# Fitting a minibinder to interleukin-22

This site on human interleukin-22 poses a problem of mixed chemistry. Methionine, leucine and phenylalanine side chains lie among charged and polar groups on a mostly helical surface, so a binder must cover greasy patches without stranding groups that need water or a polar partner.

Target sequence: QGGAAAPISSHARLDKSNFQQPYITNRTFMLAKEASLADNNTDVRLIGEKLFHGVSMSERCYLMKQVLNFTLEEVLFPQSDRFQPYMQEVVPFLARLSNRLSTCHIEGDDLHIQRNVQKLKDTVKKLGESGEIKAIGELDLLFMSLRNACI

Starting binder, 91 residues: MKADEFFDLLFDADLFEVYFKLRGRPYPKEDYPPELIEAIKKFDSFLRKLLESGDEDLTEEERKFLEEFLNMTKEEKIKLFFEFFGGKVIQ

Modelled complex:
């Protein structure tokens, strides 16, 4: 069976070891905890059931790649002076995960995924800086969802 | 026990969805979600099977954790899960 002729699509996998680094795992969860204490919008959840609605298990890694990239570019970088020293340690870690997912694609139409991601983006935008703080407060969910979807 | 090791076992026991549902949520002490109770039972069963297999792959530290967890009371197990999940028990 000659299945290795083309680069991997939506099934691109991260090595399990990315999620088995005790120090950075703890720092990621501590960053999320610190931001959660500053989050005043506890009735809103960004990485929840609605994000995954209509997205197959095989597509979940691509979905989480989009969420990770949005979080890095539009949340973590603009808030990079907050929640130190955790932020300076966690951002490079998540950026490395994003780089390792550079080959994660899906075949065909991704409109259903982009729609779900756009709803998350719209929620963050609606809340302004409070939405960015909420997104940082969900980094533990981002970490766990990446692991679940991309290993 | 380190969070990394707990979460590895949680994933091996197929319990990620419980974490996803229960993360950060406060619950009344006397009204725990059925999913939590069922997850603890499933985790308990998973760990018993690991010990019963006579698994030579388990480190002494892992075996000690398994034995310690299995000897915990129901309430101790619930507290451990909430400590890792970041949730609260309220009255």

All structures and outcomes here are computed predictions, not assay results. Mutations are always in the binder, and each mutant is compared with the incumbent, the best design so far.

## 1. F11Y and E17D

Are F11Y and E17D likely to strengthen binding? No, they are predicted to be about neutral, and the starting design remains the incumbent.

In helix 1, F11 rests against target M144, R147 and N148, whereas the tyrosine meets target P22 in a shifted pose. In helix 2, E17 only grazes target R60, while D17 forms a salt bridge with target R147. Binder D4 gains a hydrogen bond, but F16 and F20 each lose a contact, so gains and losses may cancel.

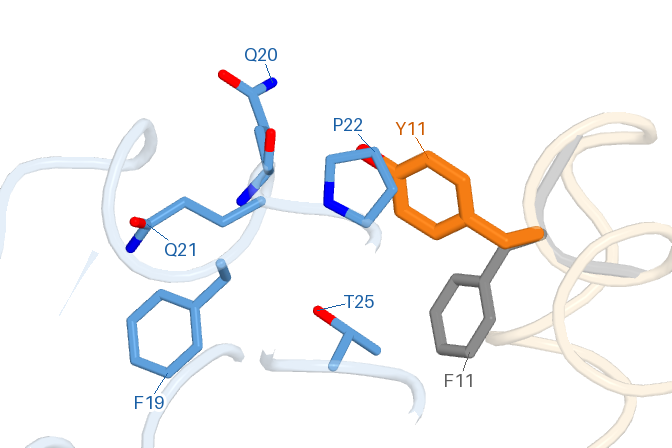
F11Y near target Q20, P22 and T25, with the old binder overlaid on the new pose, the old side chain gray, the new orange and target residues blue. Each close-up shows one of several predicted models, with close polar atoms joined by dashes; the text counts only contacts that most of the models share.

## 2. D4K and F20R

With D4K and F20R, would the binder hold the target more firmly? No, the predicted hold is weaker.

D4 in helix 1 touches target P22. F20 in helix 2 lies against target I47, G48 and F52 and makes a backbone hydrogen bond with R45. The mutant has no reliable pose. Arginine plausibly suits that nonpolar patch poorly, though the charge reversal at position 4 may also matter.

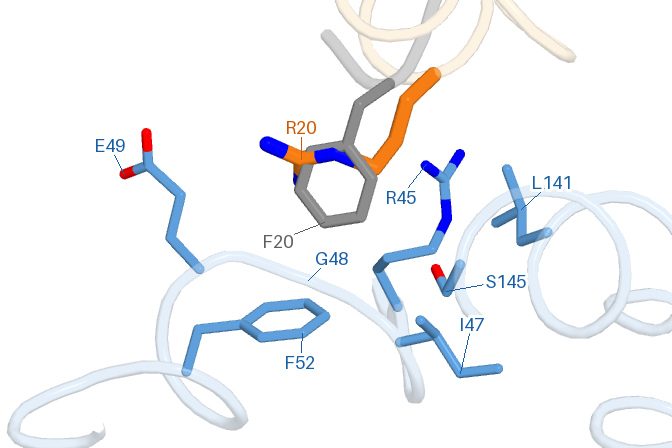
F20R beside target R45, I47, G48 and F52.

## 3. F16L, R23K and R25P

Do F16L, R23K and R25P disrupt association? Yes, modelled association suffers.

F16 in helix 2 covers target M144 and N148. Loop residue R23 pairs with target D140, hydrogen-bonds to the G137 backbone and leans on L141, while binder R25 has no lasting contact. The mutant cannot be placed confidently. Leucine may cover less, lysine may not reproduce arginine's several bonds, or proline may distort the loop.

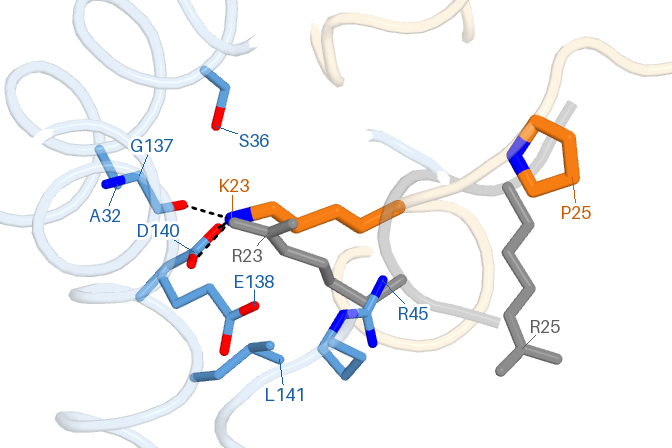
R23K and R25P with target G137, D140 and L141.

## 4. F7E and Y19I

Are F7E and Y19I likely to tighten binding? No, predicted binding is far weaker.

F7 in helix 1 sits against target F29 and M144. Y19 in helix 2 also touches target M144 and hydrogen-bonds to D140. No dependable pose emerges, but glutamate would bring charge to a greasy surface, and isoleucine cannot supply the hydrogen bond.

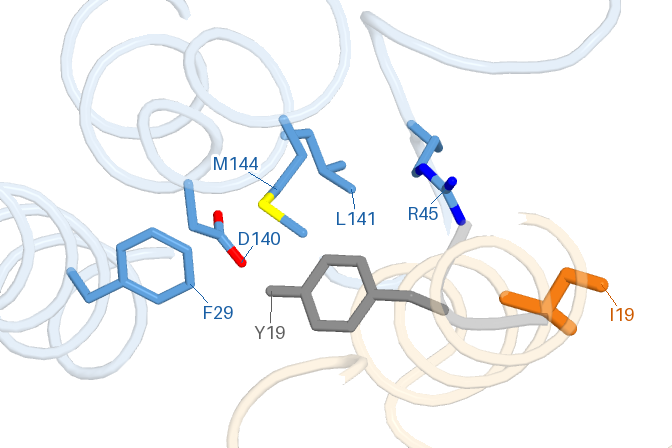
Y19I overlaid on the incumbent's pose, near target D140, L141 and M144.

## 5. Y19F and R23I

Would Y19F and R23I give a firmer grip? No, the computed grip is much looser.

Both original side chains engage target D140, one through a hydroxyl and the other through a positive charge. Neither replacement can do so, and the mutant's placement is uncertain. Leaving that carboxylate without partners is a plausible cause, though each mutation's share is unknown.

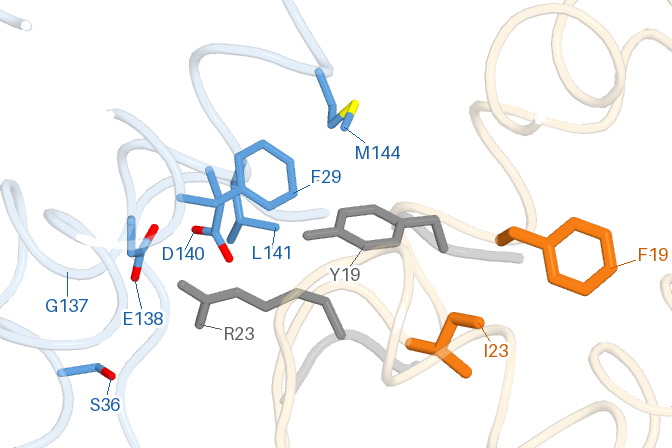
R23I and Y19F beside target G137, D140 and M144.

## 6. I40V and S45E

Do I40V and S45E disrupt association? No, predicted association improves greatly, and this mutant becomes the incumbent.

Neither helix 3 position steadily touches the target, before or after. Elsewhere, binder F16 gains contact with target S145, and binder F20 with target E49. A smaller hydrophobic residue and a helix-friendly glutamate might adjust the fold, but the contacts do not explain so large a gain.

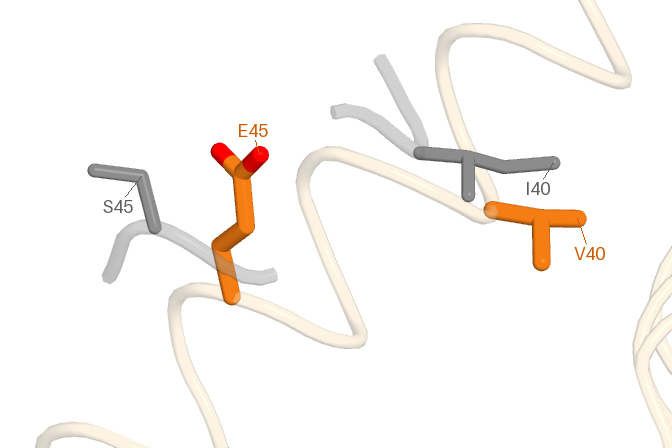
I40V and S45E, with no target residue near enough to draw.

## 7. Y27V and F82R

Are Y27V and F82R likely to strengthen binding? Yes, binding is predicted to improve, and both are carried forward.

Position 27 is in a loop and position 82 in helix 5, and neither has a steady target contact in either design. Binder M1 gains a backbone hydrogen bond with target N26, and binder Y19 now reaches target L141, suggesting an indirect benefit.

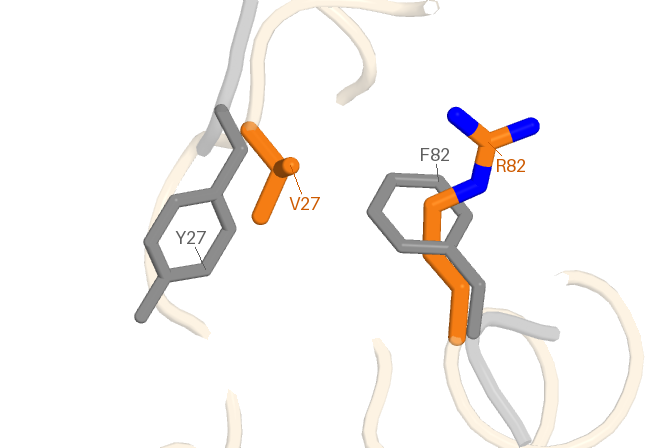
Y27V and F82R, with no target residue within drawing range.

## 8. F16M and F20Y

With F16M and F20Y, would the binder hold on more firmly? No, it is expected to hold far less firmly.

F16 now covers target M144, S145 and N148, while F20 nestles among target I47, G48, E49, F52 and L141. The mutant yields no trustworthy pose. Flexible methionine may replace a flat ring poorly, and tyrosine's hydroxyl may lack room or a partner.

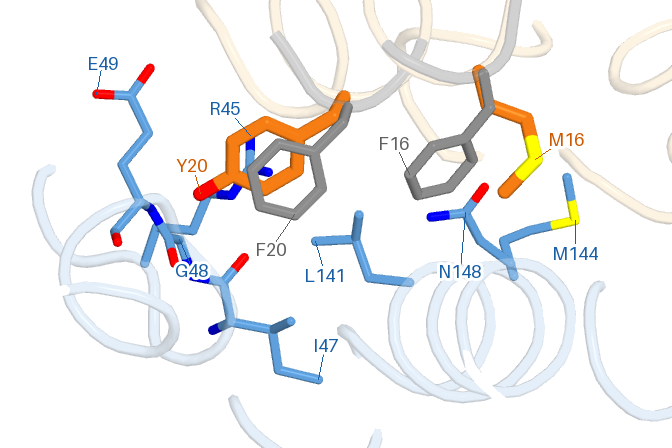
F20Y and F16M overlaid on the incumbent's pose, near target I47, E49, M144 and N148.

## 9. D8L, F11Y and E17T

Do D8L, F11Y and E17T disrupt association? Yes, the predicted disruption is severe.

D8 in helix 1 hydrogen-bonds to target Q20 and forms a salt bridge with R147. Leucine loses both links and meets target T25 and F29 as the pose shifts. Y11 keeps target M144 and R147 but loses N148, and T17 gives up only glancing contacts. Since F11Y appears in an earlier neutral mutant, suspicion falls on D8L, although nothing isolates it.

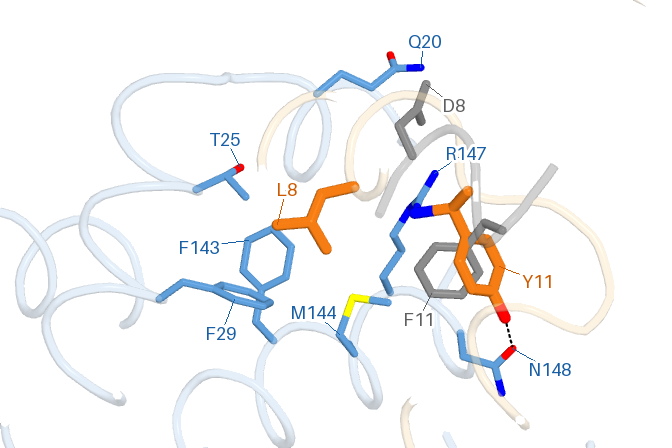
F11Y and D8L among target Q20, T25, F29, M144 and R147.

## 10. F16L and F20D

Are F16L and F20D likely to improve binding? No, computed binding weakens sharply.

Helix 2 loses the rings that cover target M144 and the patch around I47, and no convincing pose remains. Burying aspartate's charge in that patch would probably be costly, and leucine may add to the loss.

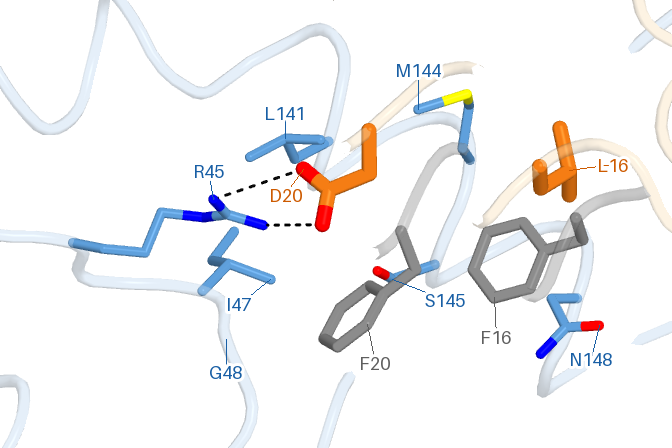
F20D and F16L near target I47, G48, M144 and N148.

## 11. E30G, K41E and D57N

Would E30G, K41E and D57N give a firmer hold? Yes, the modelled hold is firmer, and all three join the incumbent.

Positions 30 and 57 lie in loops and 41 in helix 3, all without steady target contact before or after. Binder D12 gains a salt bridge to target R147. Binder D4 gains a hydrogen bond and packing with target N26 while leaving Q20, and binder M1 loses its bond to target N26. These helix 1 adjustments may help, but how the mutations cause them is unclear.

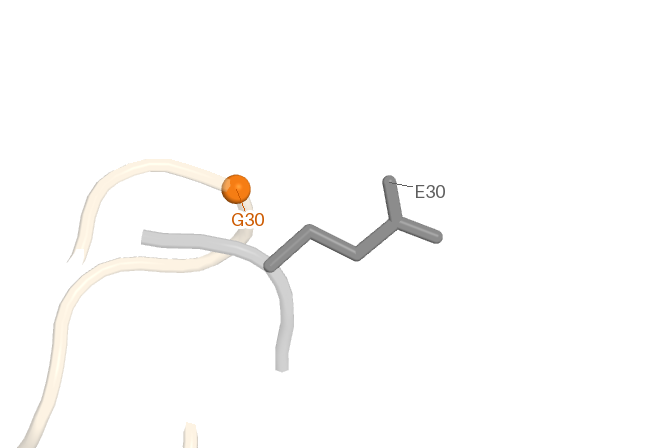
E30G, with no target residue close enough to show.

## 12. D8W and Y19N

Do D8W and Y19N impair association? Yes, it is predicted to be far poorer.

The mutant's pose is unresolved. Bulky tryptophan cannot replace D8's salt bridge with target R147. Asparagine is probably too short to reach target D140 while covering L141 and M144, as binder Y19 does.

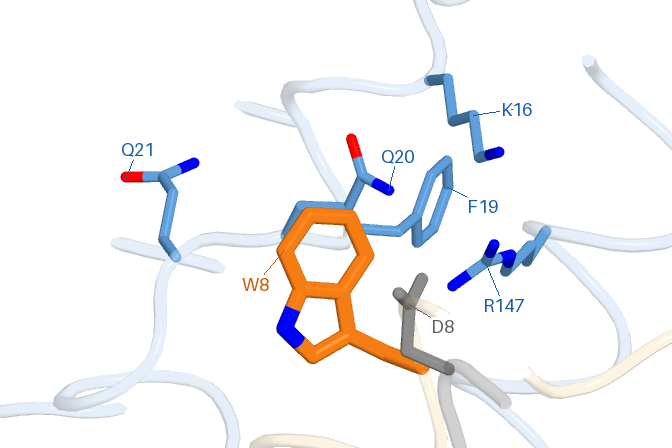
D8W overlaid on the incumbent's pose, near target K16, Q20 and R147.

## 13. D4L and F11A

Are D4L and F11A likely to strengthen binding? No, much weaker binding is expected.

Leucine keeps D4's contacts with target P22 and T25 but loses the hydrogen bonds to N26. Alanine retains target R147 but no longer reaches M144 or N148. The pose shifts, and binder A3 and R23 lose contacts too. Lost polar bonds and lost ring coverage probably both contribute.

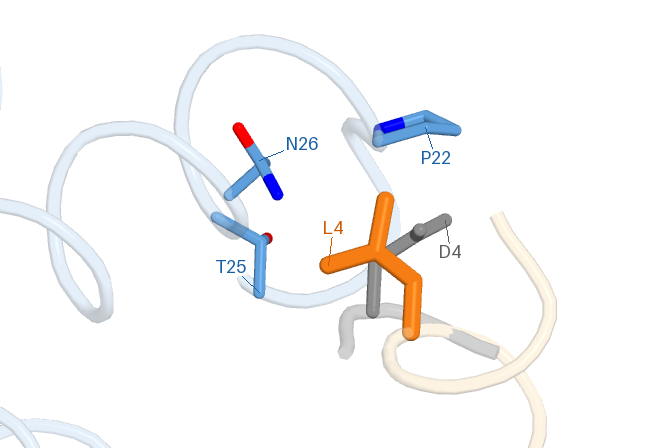
D4L beside target P22, T25 and N26.

## 14. F16H and E17R

With F16H and E17R, would the binder grip more firmly? No, far less firmly, according to the prediction.

Histidine gains a hydrogen bond to target N148 but abandons M144 and S145, and R17 finds no steady partner. Binder F20 trades target I47 for M144, and helix 1 sheds contacts. The new bond apparently cannot repay the lost packing, though the charge reversal near target R60 may also hurt.

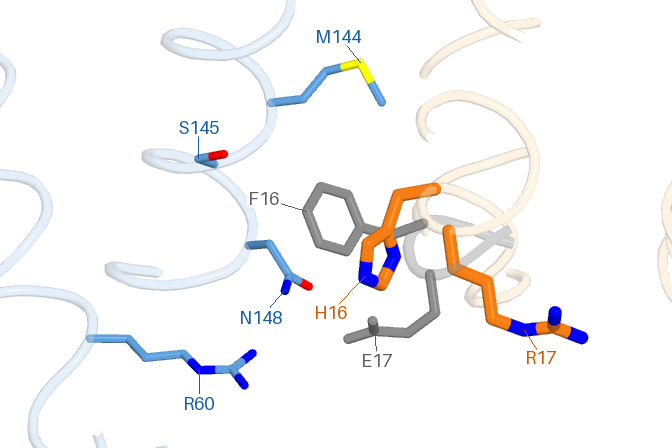
F16H and E17R with target R60, M144, S145 and N148.

## 15. F11D and F16I

Do F11D and F16I disrupt association? Yes, computed association deteriorates greatly.

Both original rings touch target M144 and N148, and without them no credible pose appears. Aspartate could in principle pair with target R147, but it offers little nonpolar surface, and branched isoleucine may fit poorly where a ring lies.

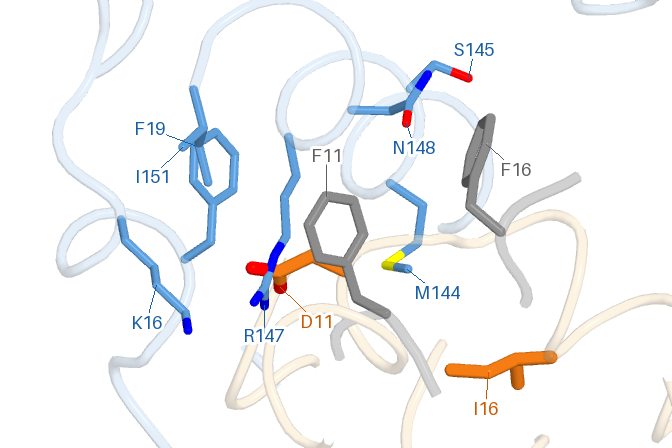
F16I and F11D overlaid on the incumbent's pose, near target M144, R147 and N148.

## What this target wants

The best design is mutant 11, which carries Y27V, E30G, I40V, K41E, S45E, D57N and F82R and is predicted to bind far better than the start.

Final sequence: MKADEFFDLLFDADLFEVYFKLRGRPVPKGDYPPELIEAVEKFDEFLRKLLESGDENLTEEERKFLEEFLNMTKEEKIKLFREFFGGKVIQ

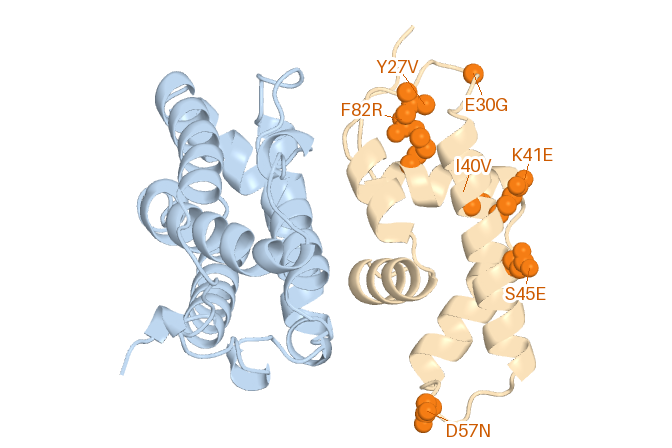
The final complex, with the target pale blue, the binder pale orange and side chains that differ from the start as orange spheres.

The predictions favor phenylalanines at binder positions 7, 11 and 16 around target M144, and another at 20 against target I47 and F52. They favor matched polar partners around those rings: binder Y19 and R23 for target D140, binder D8 and D12 for target R147, and binder D4 for target N26.

They disfavor shrinking or charging the rings and removing those polar partners, although tyrosine at 11 is tolerated in one combination. Because every mutant combines mutations, these single-position preferences remain inferences. All the predicted gains come from keeping the contact residues and changing the scaffold around them.